The most distinctive feature of this site is an arginine on a helix of the target, a positive charge sitting beside small and greasy neighbours. The target is an ACT domain-containing protein from Erythrobacteraceae, and the chain shown may be only one domain of it. The binder is a nanobody. Every structure and every outcome described here is computed; none is measured in an experiment.

Target sequence: MIELVNFRVTAHSSSGLLCKILGLFAQLGLPAPILQVSLVGVSMRIELSLANFGDARAQIVARKISGFVGVESVTVI

Starting nanobody sequence: DVQLQASGGGSVQAGGSLRLSCVASQNISSLTEQGWYRQVPGSQRERVALIDGNLSIIAGSVEGRFTISRDNAKNSIYLQMNNLKPEDSAVYYCRAESEGDYWGQGTQVTVSS

Predicted structure:
């Protein structure tokens, strides 16, 4: 059974910000996540799911995302 | 050193709710990671939820039922526990991390069917 890690991001709606988040996954050599993006008012909600790649690495990714300008919240599940 | 005091535990029937509170003895605004762990006798402590600014980490087993929050003005973190299940029964410990690793004394949560 493959265990998943999920990132739930709320951020200002911006194609550039979305690309920056996805680019982080590419920069770290991670596989393409299952991706769902929806608009919530003036914000976007981004759901990213992929096979678990370790708690420490997931926290590093989440902390980098949480520091991007325009990111309102990040939840890792 | 920082002392953490956990409270809000108790006995509740399945489906019920509890809110845990953890109050620090000193200003904890400089602390990075704060959160809740739980332990059942005979098992290791498991992470339930962590919070660090706009970042949250939630255990999959409690997603959608538990919510972690922080009030820096009160030097407190909270765990709102909804739709409680018997498997949520445990001693819940709050934790704060910075230069040191600080733990609360624990608060017992007991969920009966």
């Amino acid at each position: 059974m493959i265990e998943l890690v999920n990132f739930r991001v709320t951020a200002h709606s911006s194609s550039g910000l979305l690309c920056k988040i996805l680019g982080l996954f590419a920069q770290l050599g991670l596989p393409a996540p299952i991706l769902q993006v929806s608009l919530v008012g003036v914000s976007m909600r981004i759901e990213l799911s992929l096979a678990n790649f370790g708690d420490a690495r997931a926290q590093i990714v989440a902390r980098k995302i949480s520091g991007f300008v325009g990111v309102e919240s990040v939840t890792v599940i | 050193d920082v002392q953490l005091q956990a409270s809000g535990g108790g006995s509740v029937q399945a489906g019920g709710s509890l809110r845990l509170s953890c109050v620090a003895s000193q200003n904890i605004s400089s602390l990075t990671e704060q959160g809740w762990y739980r332990q059942v006798p005979g098992s290791q402590r498991e992470r339930v939820a962590l919070i660090d600014g706009n970042l949250s980490i939630i255990a999959g087993s409690v997603e959608g039922r538990f919510t972690i929050s922080r009030d820096n003005a009160k030097n407190s973190i909270y765990l709102q526990m909804n739709n409680l299940k018997p498997e949520d029964s445990a001693v819940y410990y709050c934790r704060a991390e910075s230069e040191g690793d600080y733990w609360g004394q624990g608060t017992q949560v007991t969920v009966s069917s």

Residues are counted sequentially along each chain, not by an antibody numbering scheme. The arginine is the target's R63. It shares its helix with D55, Q59, A62 and S66, and next to the helix runs a strand from E72 to I77.

In the starting model, the binder's E33 in CDR1 and D52 in CDR2 both form salt bridges with R63. The rest of CDR2 lies along the target's strand. The side chain of N54 hydrogen-bonds to the backbone of S66 and V71, while the backbones of N54, S56 and I58 pair with those of V74 and V76. L55 rests against A62, R63 and V74, and I57 against Q59 and V76. From the framework, R47 bridges to the target's D55, and E63 bridges to R8 and touches I77.

The first candidate carries one change, E33Q. The old glutamate makes a salt bridge with the target's R63. The candidate comes out ahead in the prediction and becomes the best design so far. That is not obvious from the contacts, since Q33 only grazes Q59 and R63. One inference is that D52 already answers the arginine's charge, so a second acid beside it is unnecessary.

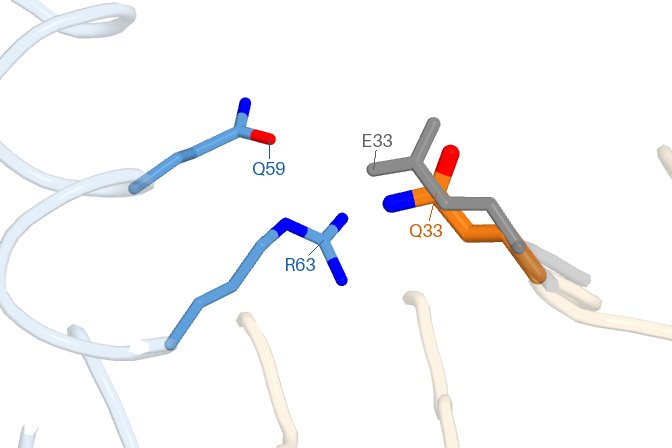
Close-up of E33Q, with the old side chain in gray, the new one in orange and the target's Q59 and R63 in blue. Throughout, dashed lines are the polar contacts of just the one model drawn; the description keeps to bonds found in a majority of the models.

The next candidate makes two changes in CDR2, I57F and I58R. I57 lies against the target's Q59 and V76, and I58 pairs with V76 through its backbone. Far behind is where this one comes out in the prediction, so E33Q alone stays the best. F57 keeps V76 but loses Q59, R58 keeps its backbone pairing, and S56 gains a hydrogen bond to T75. The likelier problem is the charge that R58 brings to a greasy stretch, though the pair is not separated.

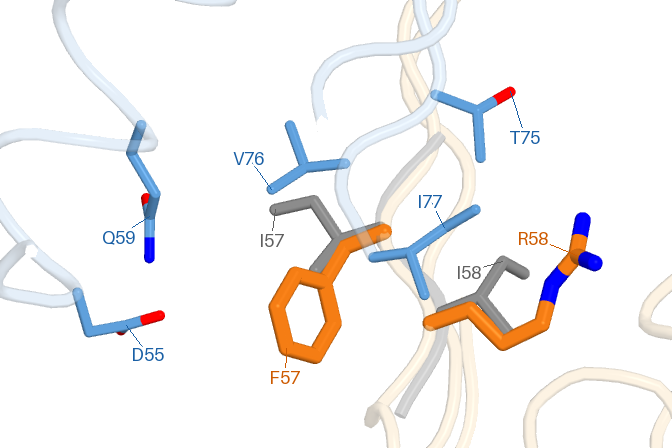
Close-up of I57F and I58R with the target's D55, Q59, T75, V76 and I77.

D52A and L55Q come together next. D52 holds the salt bridge to the target's R63, and L55 covers A62, R63 and V74. The candidate comes out far behind in the prediction and is dropped. The model gives no reliable placement for it, so any new contacts are unknown. Plausibly, losing a negative charge opposite R63 and putting a polar group against A62 and V74 both hurt.

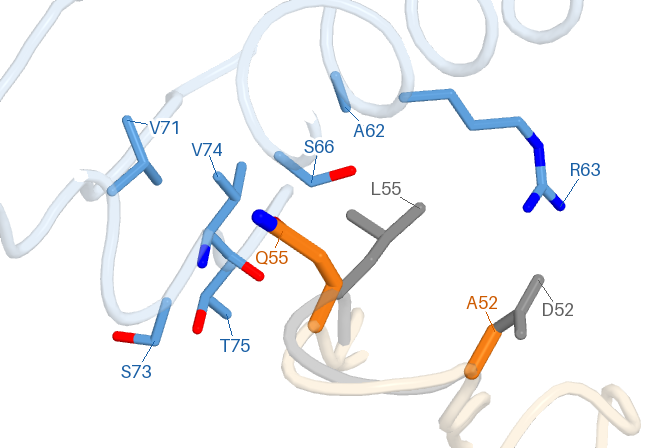
Close-up of D52A and L55Q, the variant laid onto the earlier design's pose, with the target's A62, R63, S66, V71, S73, V74 and T75.

Now a single change, N54T. The asparagine's side chain hydrogen-bonds to the backbone of the target's S66 and V71 and touches S66, E72 and S73, while its own backbone pairs with V74. In the prediction this candidate comes out far behind, and N54 stays. T54 keeps the backbone pairing and a contact with E72, but the side-chain hydrogen bonds are gone. Threonine is smaller and lacks the amide group, which probably explains the loss.

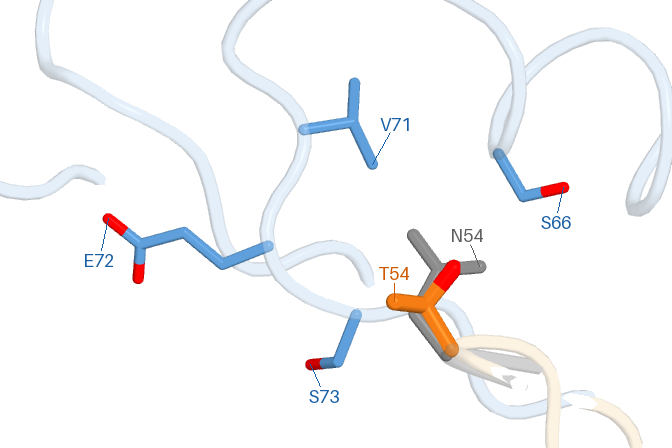
Close-up of N54T with the target's S66, V71, E72 and S73.

L55I and S56I are tried as a pair. L55 covers the target's A62, R63 and V74; S56 contributes backbone hydrogen bonds to V74 and V76. The prediction puts the candidate ahead, and both changes are carried forward. I55 now meets A62, R63 and S66, while I56 keeps the backbone bonds and adds contact with T75. Around them, N54 trades its hydrogen bonds to the backbone of S66 and V71 for one to the backbone of E72, and I58 reaches I77. The added greasy surface at 56 may help, but the two changes are not told apart.

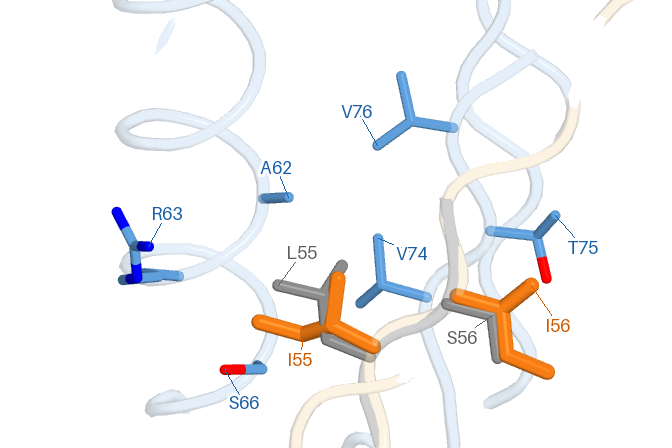
Close-up of L55I and S56I with the target's A62, R63, S66, V74, T75 and V76.

I58L follows, alone. I58 pairs with the target's V76 through its backbone and touches I77 with its side chain. This candidate comes out level in the prediction, so the best design so far keeps its isoleucine. L58 holds the backbone pairing but gives up I77. The two side chains are alike in size and greasiness, which fits so small an effect.

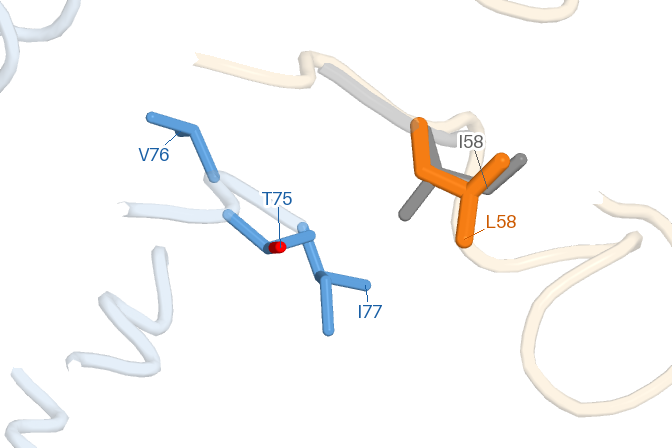
Close-up of I58L with the target's T75, V76 and I77.

Another pair: Q33E, which restores the starting residue, and I57L. Q33 now hydrogen-bonds to the target's Q59, and I57 lies against Q59 and V76. The candidate comes out far behind in the prediction and goes no further. L57 keeps both of its neighbours, whereas E33 loses the hydrogen bond and makes only slight contact with Q59 and R63. Suspicion falls on the returning charge at 33, in line with the gain from E33Q, but the pairing leaves this unproven.

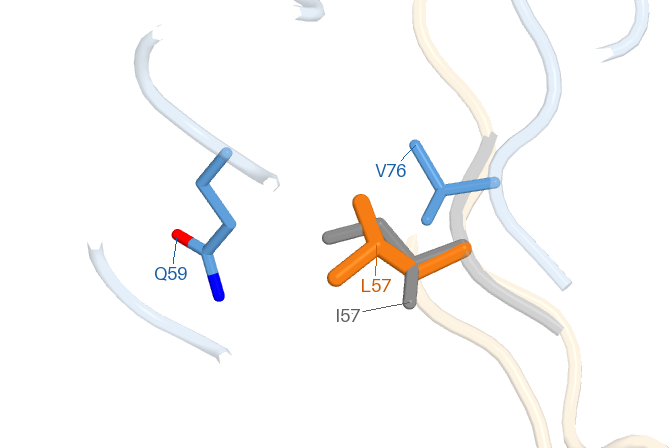
Close-up of I57L, from the candidate that also carries Q33E, with the target's Q59 and V76.

Next come D52E and I57F. By this stage D52 has only a marginal contact with the target's R63, and I57 touches Q59 and V76. Ahead again in the prediction, the candidate becomes the best design so far with both changes. E52 forms a salt bridge with R63, and F57 covers A62 as well as Q59 and V76. N54 also gains a hydrogen bond to S66, and I55 gains V74. Glutamate is longer than aspartate and phenylalanine larger than isoleucine, so better reach is a fair inference for both.

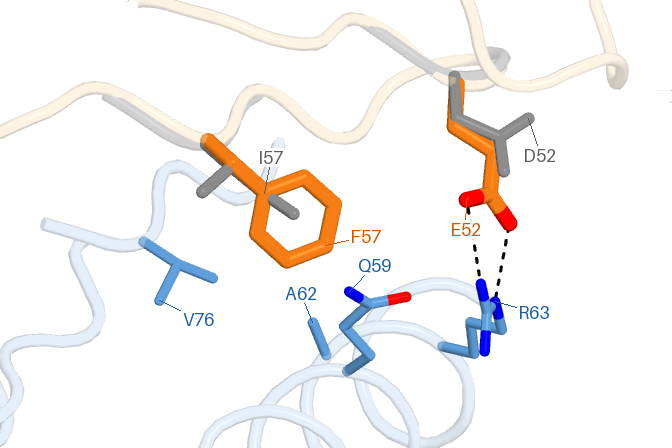
Close-up of D52E and I57F with the target's Q59, A62, R63 and V76.

I55P is tested by itself. I55 sits among the target's A62, R63, S66 and V74. The change comes out far behind in the prediction, and I55 remains. No trustworthy placement emerges, so the model does not show what P55 would touch. Proline is smaller and more rigid than isoleucine, and may fill this spot poorly.

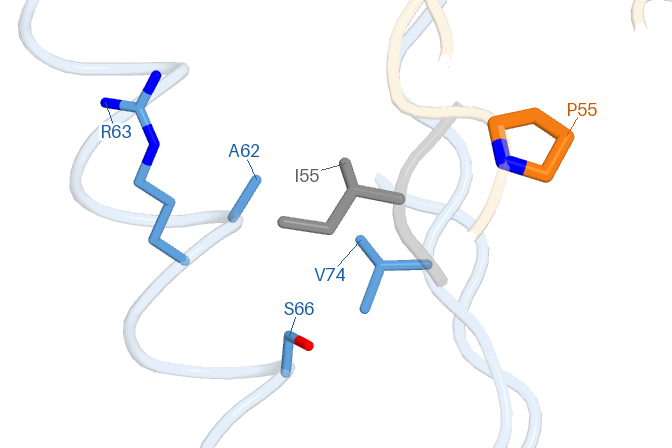
Close-up of I55P, the variant laid onto the earlier design's pose, with the target's A62, R63, S66 and V74.

I55T and F57R arrive together. I55 meets A62, R63, S66 and V74 on the target, and F57 covers Q59, A62 and V76. In the prediction the pair comes out far behind and is set aside. Its pose is too uncertain to read contacts from. Both changes replace greasy surface with something polar, and R57 adds a charge, a poor match for A62 and V76.

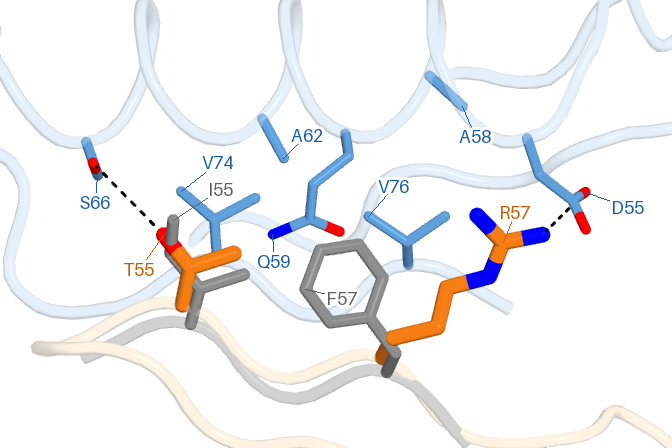
Close-up of I55T and F57R with the target's D55, A58, Q59, A62, S66, V74 and V76.

The following candidate carries I55F and I56L. I55 touches the target's A62, R63, S66 and V74; I56 pairs by backbone with V74 and V76 and rests on T75. It comes out far behind in the prediction, leaving the best unchanged. L56 keeps every contact of its predecessor. F55 shifts to Q59, A62 and V76, while F57 loses Q59 and Q33 loses its hydrogen bond there. N54 swaps its hydrogen bond to the backbone of E72 for one to that of S66, and I58 adds T75. The bulk of F55 probably crowds its neighbours.

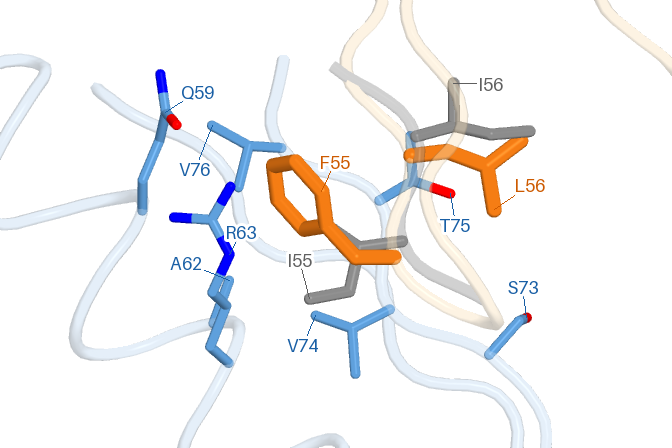
Close-up of I55F and I56L with the target's Q59, A62, R63, S73, V74, T75 and V76.

E52N and I55V are next. E52 bridges to the target's R63, and I55 touches A62, R63, S66 and V74. This candidate, too, comes out far behind in the prediction and is not kept. N52 finds no lasting partner, and V55 retains only A62. N54 loses its hydrogen bond to S66, and F57 loses A62. A missing charge at 52 and a shorter side chain at 55 are both reasonable suspects.

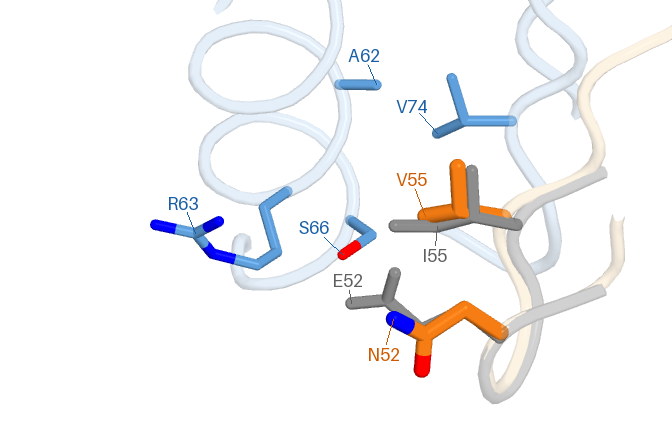
Close-up of E52N and I55V with the target's A62, R63, S66 and V74.

E52H is paired with N54D. E52 holds the salt bridge to R63. N54 hydrogen-bonds through its side chain to S66 and to the backbone of E72, touches E72 and S73, and pairs by backbone with V74, all on the target. The candidate comes out far behind in the prediction, so both old residues stay. Its modelled position is unreliable. Charge offers a likely reason: 52 loses its acid opposite R63, while 54 gains one near the acidic E72.

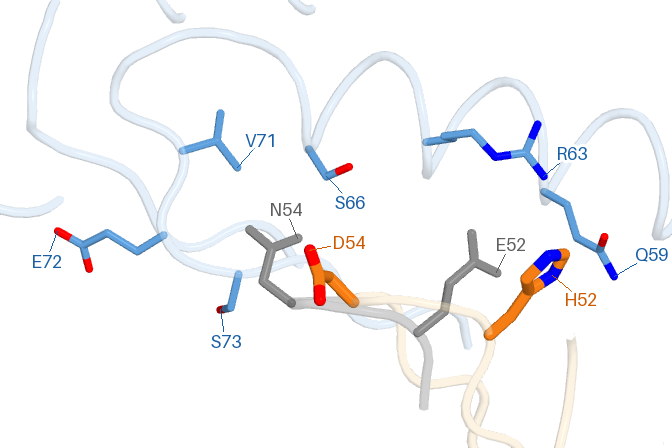
Close-up of E52H and N54D with the target's Q59, R63, S66, V71, E72 and S73.

N54L and I55E come as a pair. N54 provides the hydrogen bonds to S66 and the backbone of E72, and I55 the contact with the target's A62, R63, S66 and V74. Far behind once more in the prediction, the candidate is discarded. The model cannot settle on a position for it. Leucine's side chain cannot hydrogen-bond, and glutamate sets a charge against A62 and V74, so polarity seems mismatched at both places.

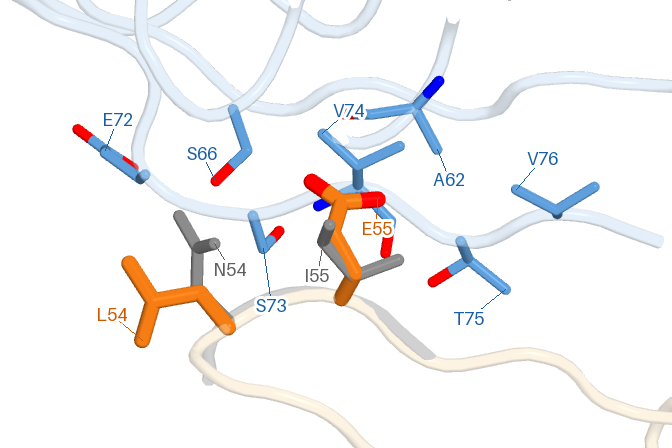
Close-up of N54L and I55E, the variant laid onto the earlier design's pose, with the target's A62, S66, E72, S73, V74, T75 and V76.

Q33T joins I55T in the next candidate. Q33 hydrogen-bonds to the target's Q59, and I55 touches A62, R63, S66 and V74. The prediction has it come out far behind, and neither change survives. T33 has only fleeting contact with Q59 and R63, and T55 keeps V74 alone. Threonine is shorter than glutamine and less greasy than isoleucine, which fits the thinner contacts.

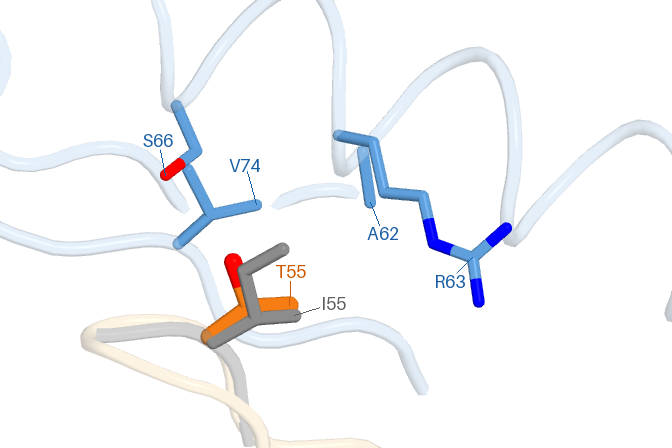
Close-up of I55T, from the candidate that also carries Q33T, with the target's A62, R63, S66 and V74.

I56N and I58D change two residues facing the target's strand. I56 pairs by backbone with V74 and V76 and rests on T75; I58 pairs with V76 and touches I77. The candidate comes out far behind in the prediction, and both isoleucines remain. No dependable pose is available. An acid at 58, close to I77, is an unfavorable match in polarity, and N56 also gives up greasy surface.

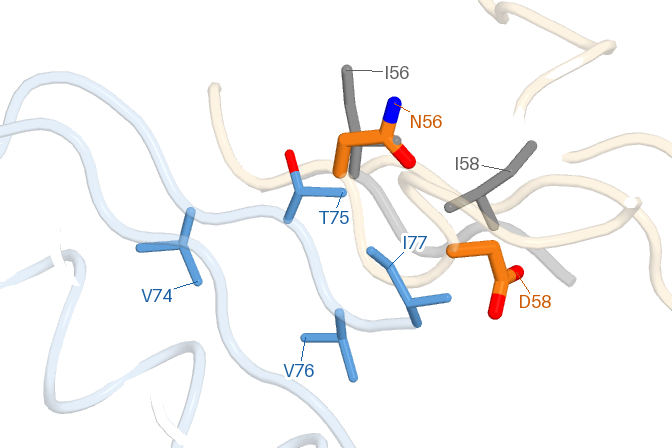
Close-up of I56N and I58D, the variant laid onto the earlier design's pose, with the target's V74, T75, V76 and I77.

I56T and F57Y follow. I56 has its backbone bonds to V74 and V76 and its contact with T75, while F57 covers the target's Q59, A62 and V76. This one comes out level in the prediction, so the best design so far stands. T56 keeps the backbone bonds and replaces the greasy contact with a hydrogen bond to T75. Y57 keeps Q59 and V76 but not A62. Tyrosine remains large and aromatic, which probably limits the cost.

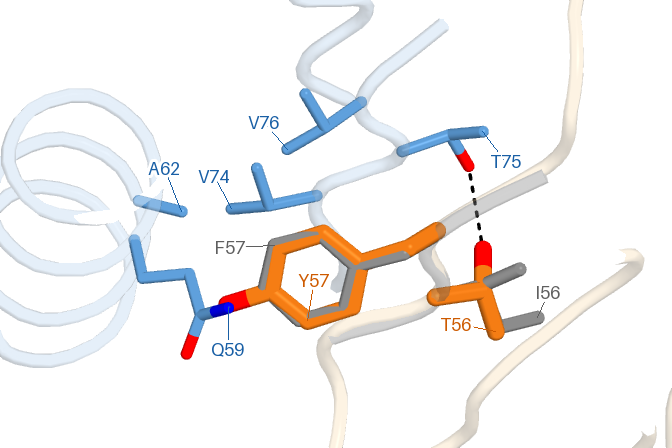
Close-up of I56T and F57Y with the target's Q59, A62, V74, T75 and V76.

The next pair is I55W and I56M. I55 touches the target's A62, R63, S66 and V74; I56 pairs with V74 and V76 and rests on T75. The candidate comes out behind in the prediction, plainly though not drastically, and is left out. W55 keeps all the old neighbours and adds Q59 and V76. In exchange, M56 loses T75, F57 loses Q59, and N54 moves from E72 and S73 towards S66, hydrogen-bonding to its backbone. R47 also gains contact with D55. Tryptophan's size may disturb more than it adds.

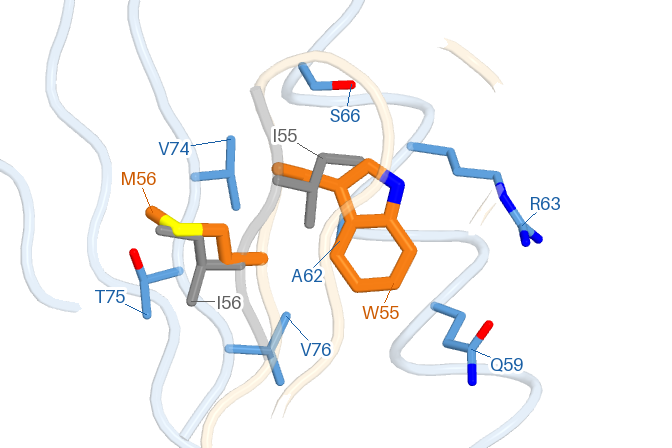
Close-up of I55W and I56M with the target's Q59, A62, R63, S66, V74, T75 and V76.

E52I and I58T are changed together. E52 bridges to the target's R63, and I58 pairs by backbone with V76 and touches I77. The candidate comes out far behind in the prediction and is not carried forward. Its placement is too doubtful to show new contacts. I52 has no charge to offer R63, and T58 is smaller and more polar than isoleucine; either could contribute.

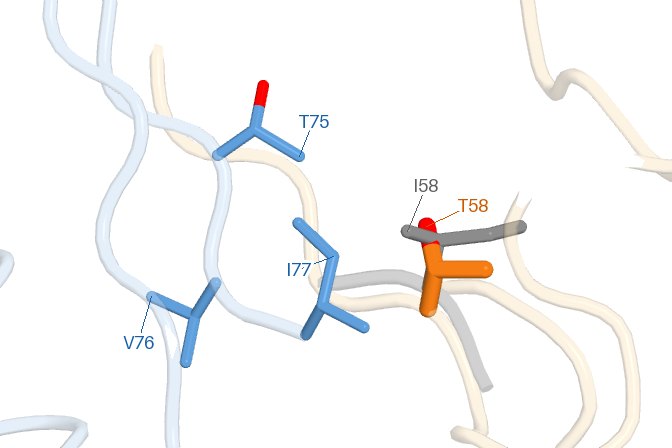
Close-up of I58T, from the candidate that also carries E52I, with the target's T75, V76 and I77.

The overall best is therefore the design carrying E33Q, D52E, L55I, S56I and I57F, which comes out far ahead of the starting nanobody in the prediction.

Final nanobody sequence: DVQLQASGGGSVQAGGSLRLSCVASQNISSLTQQGWYRQVPGSQRERVALIEGNIIFIAGSVEGRFTISRDNAKNSIYLQMNNLKPEDSAVYYCRAESEGDYWGQGTQVTVSS

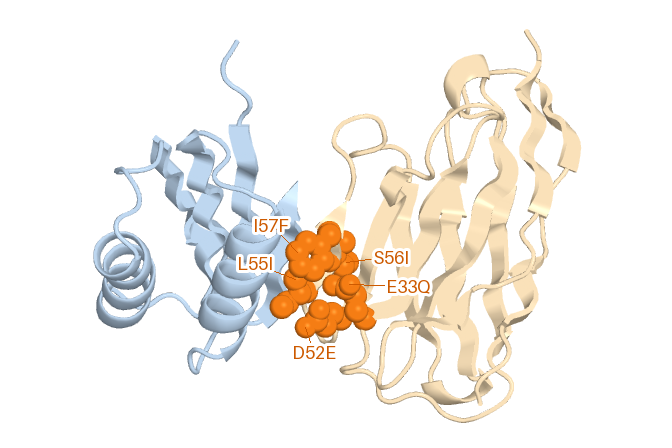
The whole final complex, with the target in pale blue, the binder in pale orange and the side chains that differ from the start as orange spheres.

What the predictions favor is a CDR2 that lies along the target's strand and turns a matched set of side chains to its helix. Position 52 wants an acid for R63, with glutamate in the best design; alanine, asparagine, histidine and isoleucine all appear in candidates that fall far behind, though always beside another change. Position 33 favors neutral glutamine, which can reach Q59, over glutamate. Position 54 wants asparagine: threonine fails there on its own, and aspartate and leucine fail in pairs.

Position 55 suits a mid-sized greasy side chain. Isoleucine serves best, proline fails alone, and polar, smaller or aromatic replacements all lose ground in pairs. Position 56 is more forgiving, because its backbone does much of the work; isoleucine is in the best design, and threonine holds level alongside F57Y. Position 57 favors a large aromatic, while arginine there is a poor prospect. Position 58 accepts isoleucine or leucine, and candidates with arginine, aspartate or threonine there fall far behind, again in pairs. The framework's R47 and E63, bridging to D55 and R8, are never varied, so keeping them is the cautious choice. Above all, avoid placing charges against the greasy parts of the strand, or giving up the acid that faces R63.